Mutational analysis of a nanobody interface with PrtN

The target was the pyocin activator protein PrtN from Alteromonadaceae. Its site was a largely helical surface, with a nonpolar centre flanked by charged side chains. Every structure and effect on binding described here was computed, not measured.

Target sequence: MNSTTLSLLAQFGSAIIPFTDVVEKYIEVSYDTAIKQVKAGDIELNIFRLGNRQSSPYLVHVDDLSALLEKKRKNAMESLKECARELASARGKR

Starting nanobody, numbered sequentially rather than by an antibody scheme: QVQLQESGGGLVQAGESLRLSCAASGGNLNRYALGWFRQAPGKEREFVASIDWSAGLTYAMDFVKGRFTISRDNSKNTLYLQMNSLKPEDTAVYYCAAGALRRSSSGGERESYWGQGTQVTVSS

Folding the sequences together gives this model.
């Protein structure tokens, strides 16, 4: 179990986390917008319901949240490194 | 169109601390990674630390881990780099950067914005 998963377990107190709590802490849009973004693939997160009704709350497993956060952190770092490499390449063409 | 303006550089003694600021404007920062690079004379620009702006998730290179802390104030659209236990080898121009988290669908270079740089000089 990695340190991110341990931190999330300590923070939320459960391996199954209400998606509303995930949105409040980590996703800066309304709950309904966040659901749309997950369904559209804009947010790579598995969300599920225990019931079959439209009103059943969405839930998230801590391992899937941990994976999302680690991926976002790595993507941010890699995106910036790519920008710097592209800048250096453009200057080298002078 | 993001504009970045660094401040907080200067001359300090080894072991002292310095806090850099980068004021960001002109765009929705939630679409970007923000971060710090540095460039010493005669060297290539070196990645220091990054933050995913919307989620606040940070990464820092091992050579500064434990000494430098990247953070942001979302309400002020401002990025920070707290630099503690400074060493002469930290002497460089420090650049604030913003890079798009997604590449353009048309394929070109990743959208990026850069500040002017602020000089940090650490004397022994």
């Amino acid at each position: 179990m990695n340190s991110t998963t341990l931190s999330l377990l300590a923070q939320f107190g459960s391996a199954i986390i209400p998606f509303t709590d995930v949105v409040e802490k980590y996703i800066e849009v309304s709950y309904d917008t966040a659901i749309k973004q997950v369904k559209a693939g804009d947010i790579e997160l598995n969300i599920f319901r225990l019931g079959n009704r439209q009103s059943s709350p969405y839930l998230v497993h801590v391992d899937d949240l941990s994976a999302l956060l680690e991926k976002k952190r790595k993507n941010a770092m890699e995106s910036l490194k790519e920008c710097a490499r592209e800048l250096a390449s453009a200057r080298g063409k002078r | 169109q993001v504009q970045l303006q660094e401040s907080g550089g200067g001359l300090v003694q080894a072991g002292e601390s310095l806090r850099l600021s980068c004021a960001a404007s002109g765009g929705n920062l939630n679409r970007y990674a923000l971060g710090w690079f540095r460039q010493a004379p005669g060297k290539e620009r070196e990645f220091v630390a990054s933050i995913d702006w919307s989620a606040g998730l940070t990464y820092a290179m091992d050579f500064v881990k434990g000494r430098f802390t990247i953070s942001r104030d979302n309400s002020k659209n401002t990025l920070y780099l707290q630099m503690n236990s400074l060493k002469p080898e930290d002497t460089a121009v420090y650049y604030c950067a913003a890079g798009a988290l997604r590449r353009s669908s048309s394929g070109g270079e990743r959208e990026s914005y850069w500040g002017q740089g602020t000089q940090v000089t650490v004397s022994s």

Initially, binder framework residues F37, F47 and W114 covered target M77, L80, C83, A84 and L87. CDR2 met the target's basic K72 and R73, and CDR3 its acidic E82 and E86. Each step mutated the baseline, the best design up to that point.

1. A33→H/D52→I replaced a CDR1 alanine resting on target A76 and L80 and a CDR2 aspartate salt-bridged to K72. The variant was predicted to be a far weaker binder. No reliable binding mode emerged, perhaps because histidine crowded the helix or isoleucine forfeited the charge pairing.

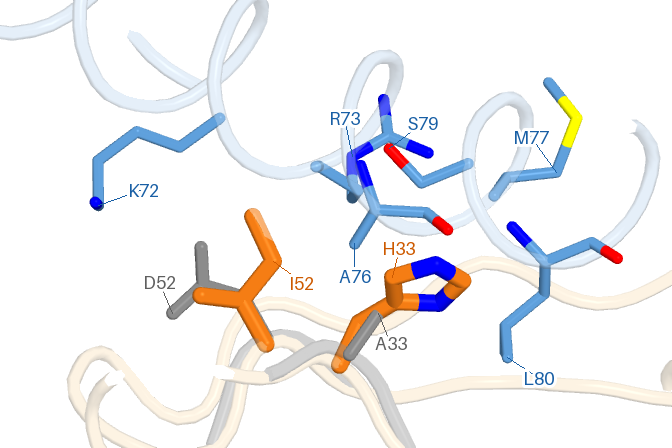
A33→H/D52→I overlaid on the earlier pose near target K72, A76 and L80, with old side chains gray, new ones orange and target residues blue. These views use one predicted model apiece and draw its polar contacts as dashes; the description keeps to bonds found in a majority of the models.

2. T58→H/G99→D altered a CDR2 threonine grazing target R73 and a CDR3 glycine grazing L80 and C83. The modelled grip loosened greatly, and the nanobody's placement became uncertain. A carboxylate against this nonpolar patch may have been costly to desolvate.

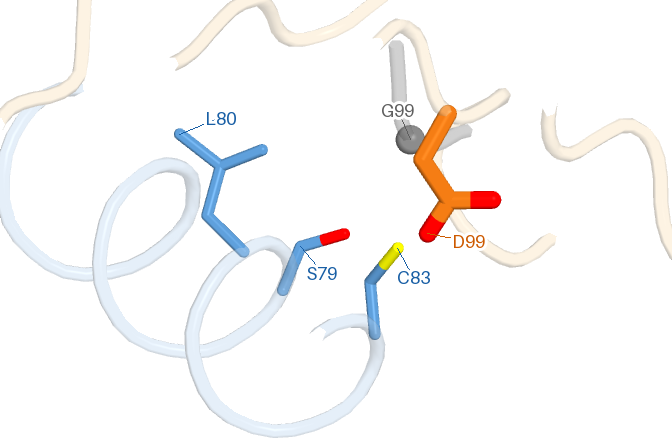
G99→D beside target S79, L80 and C83.

3. T58→V/G99→K changed the same two marginal contacts. Predicted affinity turned out lower. Binder K99 lay against target C83 and L87 and salt-bridged E86, while binder V58 brushed M77 and L80. The nanobody shifted, gaining some packing but losing that of its L57 on target R73 and its R110 on C83, which possibly outweighed the gains.

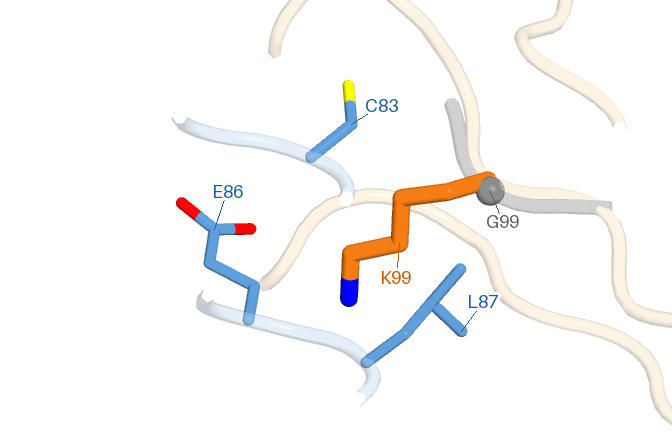
G99→K near target C83, E86 and L87, with the old binder overlaid on the new pose.

4. L57→Q/R103→K replaced a CDR2 leucine against target L69 and R73 and a CDR3 arginine bridging E82 and E86. This gave a weaker predicted binder. Glutamine met target M77 instead, and lysine paired only with E86. Either the displaced packing or the loss of arginine's broad charged group could have been responsible.

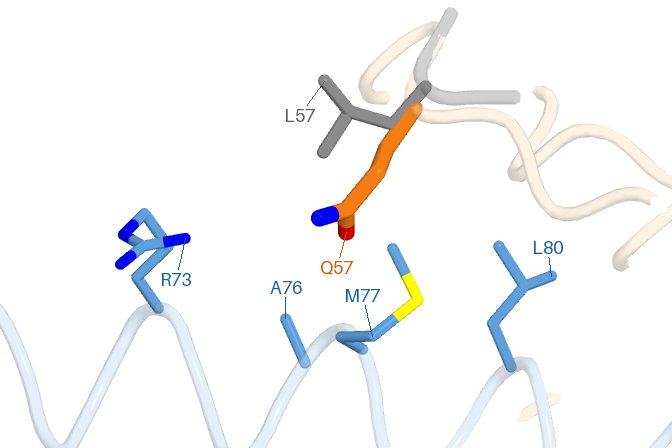
L57→Q near target R73 and M77, with the old binder overlaid on the new pose.

5. L57→V/L101→I altered that leucine and another in CDR3, which touched target A76 and made a backbone hydrogen bond with N75. The computed grip tightened, and this variant became the baseline. Valine kept target L69 and R73 and added K72, while isoleucine kept A76 without the hydrogen bond. These β-branched side chains may have fitted the helix more closely, although neither was tested alone.

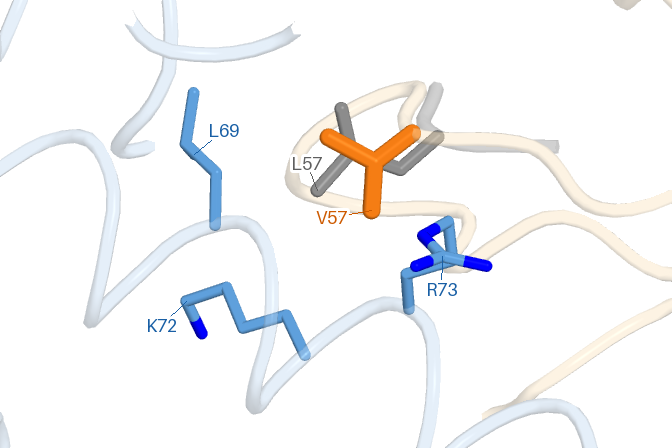
L57→V beside target L69, K72 and R73.

6. E109→D/E111→Y changed CDR3 glutamates that respectively lay against target E86 and skimmed C83. Predicted affinity was much lower, with no dependable arrangement of the complex. The earlier contacts did not explain so large a loss.

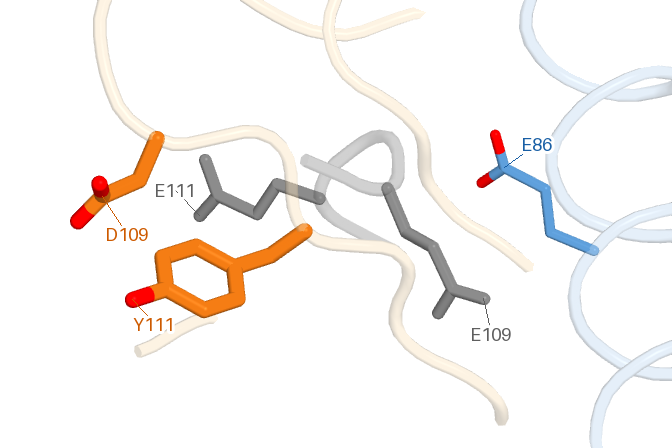
E109→D/E111→Y near target E86, overlaid on the earlier pose.

7. A55→I/A100→E replaced a CDR2 alanine just reaching target K25, Y26 and K72 and a CDR3 alanine just reaching S79. The variant was a weaker binder by prediction. Isoleucine nestled among target Y26, I27, L68, L69 and K72, but binder R103 and R110 lost their salt bridges. The new glutamate, itself only grazing target S79 and C83, may have disturbed that charge network.

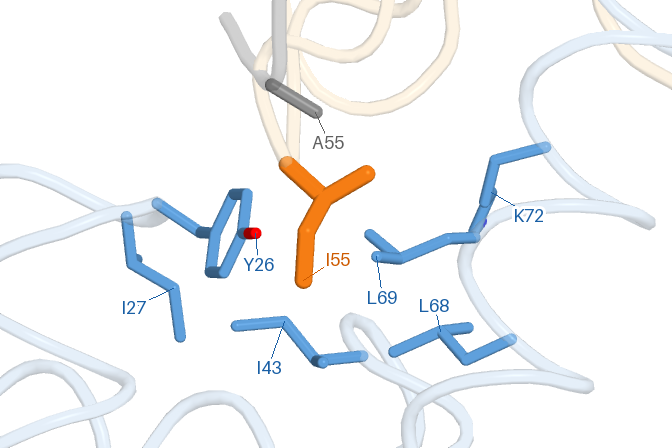
A55→I among target Y26, I27, L68, L69 and K72.

8. A55→V/R103→T altered the same peripheral CDR2 alanine and the arginine paired with target E82 and E86. The predicted grip loosened sharply. Valine engaged target Y26 and K72, but threonine made no lasting contact, and binder E109 and R110 lost interactions with target E86. Added packing apparently could not compensate for the losses at the acidic patch.

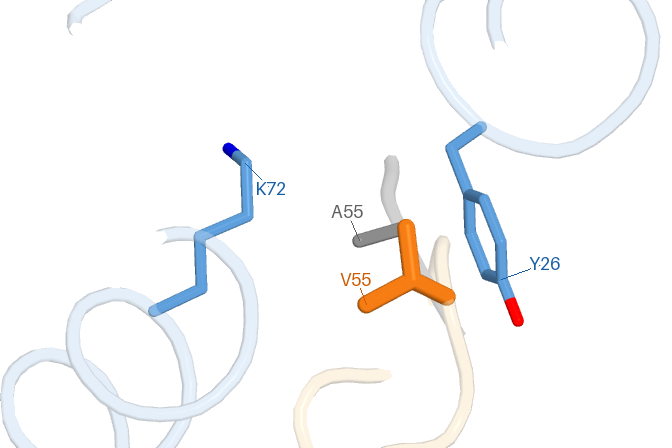
A55→V beside target Y26 and K72.

9. V57→K/R103→Y replaced that arginine and the valine against target L69, K72 and R73. Computed affinity fell steeply, and the complex was poorly defined. Lysine probably faced repulsion from the basic residues, and tyrosine could not supply the salt bridges.

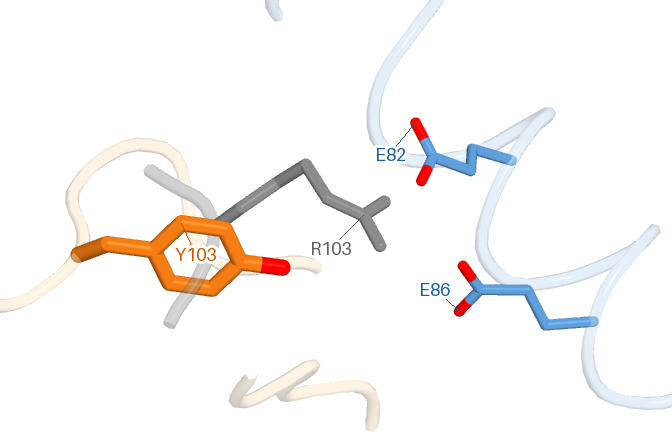
R103→Y near target E82 and E86, overlaid on the earlier pose.

10. S50→F/I101→Q changed a CDR2 serine lightly touching target A76, M77 and L80 and the isoleucine on A76. The result was a far weaker predicted binder, with no settled orientation. The phenyl ring may have been too large for the space over the helix.

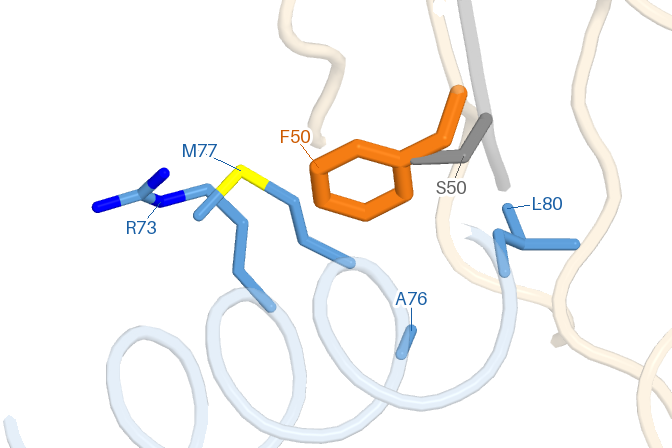
S50→F beside target A76, M77 and L80.

11. D52→S/A55→V altered the aspartate, by now only brushing target K72 and A76, and the alanine near Y26. The modelled grip slackened greatly, leaving no credible docking. Because valine had allowed a defined complex in step 8, suspicion fell on the loss of aspartate.

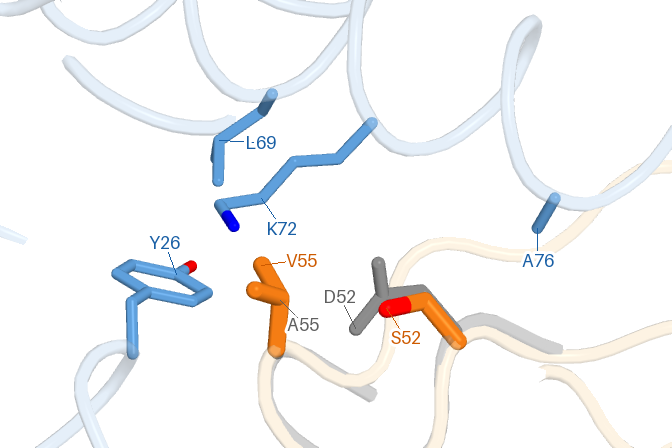
D52→S/A55→V near target Y26, K72 and A76, overlaid on the earlier pose.

12. A33→L/D52→R replaced the alanine on target A76 and L80 and the aspartate near K72. Expected affinity turned out far lower, and the binding mode was unresolved. Crowding by leucine and repulsion between arginine and target K72 were both plausible.

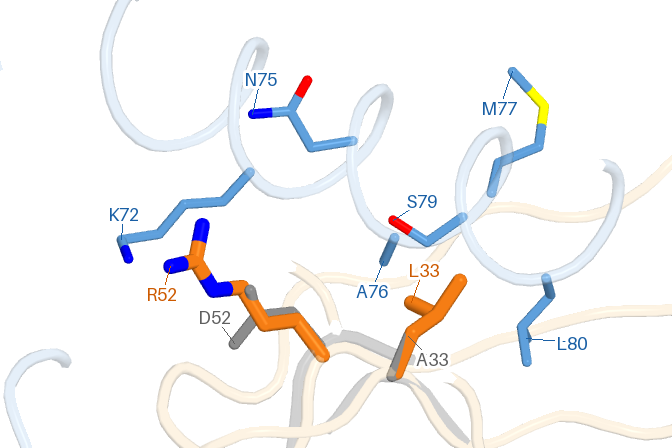
A33→L/D52→R near target K72, A76 and L80, overlaid on the earlier pose.

13. I51→A/T58→R changed CDR2 residues in glancing contact with target A76 and R73, respectively. The variant was computed to be a much weaker binder and could not be placed reliably. Alanine may have undermined the loop's support, while arginine brought positive charge near target R73.

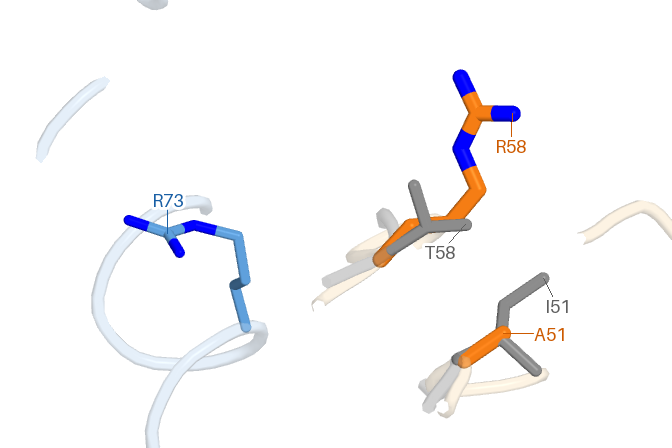
I51→A/T58→R near target R73, overlaid on the earlier pose.

14. A55→Y/E109→T altered the alanine skimming target K25, Y26 and K72 and the glutamate against E86. The predicted grip tightened, and both mutations entered the baseline. Tyrosine lay against target Y26, L68 and K72, threonine retained the E86 contact, and binder framework N74 gained a hydrogen bond to target E28. Aromatic packing and relief of like-charge repulsion may both have contributed.

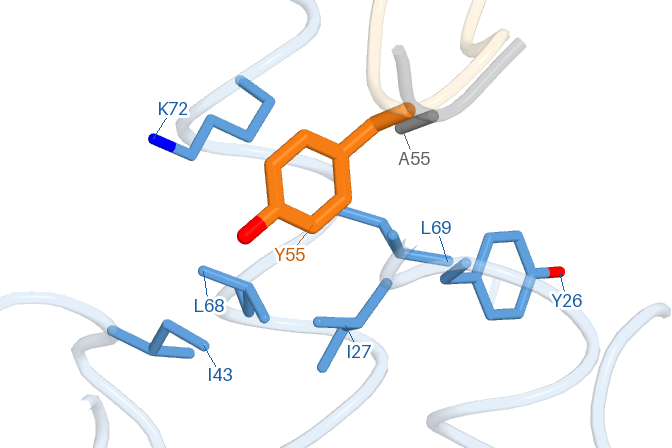
A55→Y among target Y26, L68 and K72.

15. I101→T/G108→K replaced the isoleucine on target A76 and a CDR3 glycine without persistent contact. Predicted affinity was essentially unchanged, and the baseline was retained. Threonine traded the packing for a backbone hydrogen bond with target N75, seemingly an even exchange, while lysine found no stable partner.

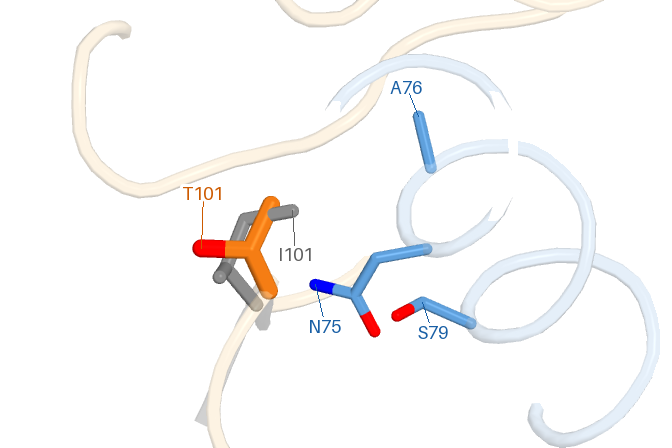
I101→T beside target N75, A76 and S79.

16. D52→T/T109→P altered the aspartate grazing target K72 and A76 and the threonine on E86. The computed grip loosened severely, and no trustworthy complex emerged. Proline may have distorted CDR3, or the negative charge near target K72 may have mattered despite its scant contact.

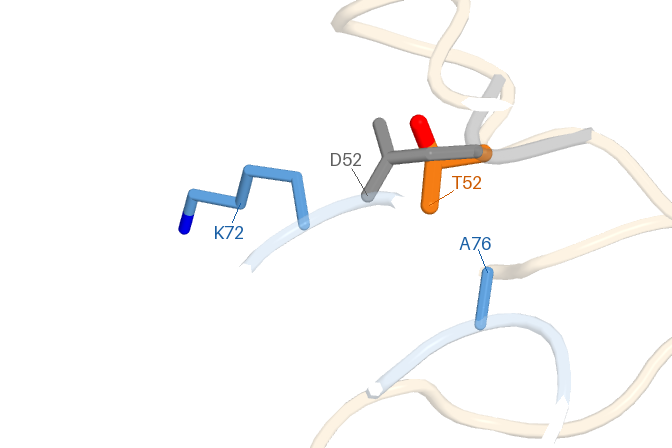
D52→T near target K72 and A76, overlaid on the earlier pose.

17. Y55→T/T109→E replaced the tyrosine against target Y26, L68 and K72 and the threonine on E86. Modelled affinity dropped far below the baseline's. Binder T55 only skimmed the surface, its neighbour V57 lost target K72, and the restored glutamate sat close to target E86. This supported the interpretation of step 14 without separating the two positions.

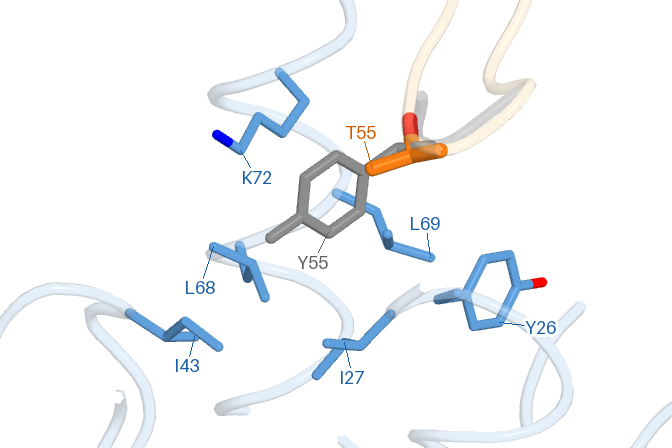
Y55→T among target Y26, L68 and K72.

18. A33→L/G99→V enlarged the alanine on target A76 and L80 and the glycine near L80 and C83. Predicted affinity turned out far lower, with no convincing placement. Both positions faced the central helix and probably lacked room, consistent with every earlier enlargement there.

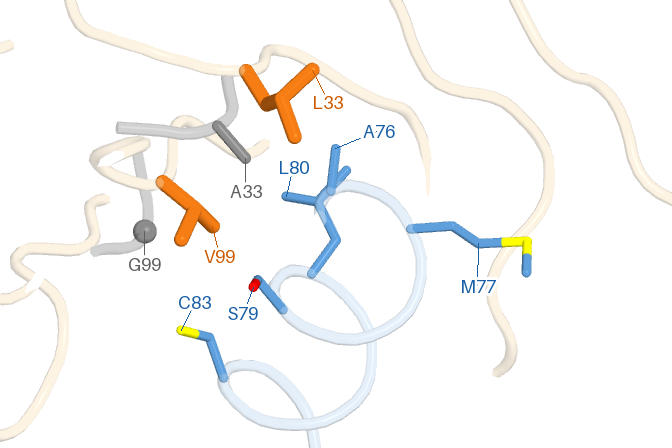
A33→L/G99→V beside target A76, L80 and C83.

The best design arose in step 14 and carried A55→Y/L57→V/L101→I/E109→T. Its interface was modelled with confidence, and it was predicted to bind far better than the starting nanobody.

Final sequence: QVQLQESGGGLVQAGESLRLSCAASGGNLNRYALGWFRQAPGKEREFVASIDWSYGVTYAMDFVKGRFTISRDNSKNTLYLQMNSLKPEDTAVYYCAAGAIRRSSSGGTRESYWGQGTQVTVSS

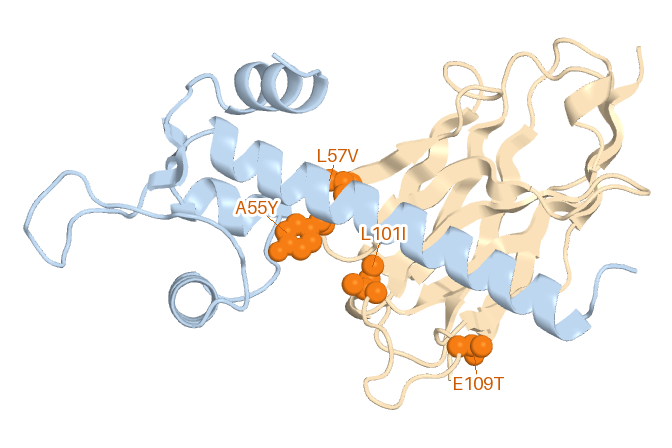
The final complex, with the target pale blue, the binder pale orange and side chains differing from the start as orange spheres.

Overall, the predictions favored aromatic cover of the target's nonpolar centre by binder F37, F47, Y59 and W114, although these were never varied. In CDR2 they favored tyrosine at 55, against target Y26 and L68, and a compact hydrophobe at 57. In CDR3 they favored arginines at 103 and 110 facing target E82 and E86, with neutral threonine at 109, while position 101 accepted isoleucine or threonine. They disfavored bulk at binder 33, 50 and 99, replacement of D52, T58 or R103, and like charges beside either charged patch. Because mutations came in pairs, each single-residue preference remained an inference.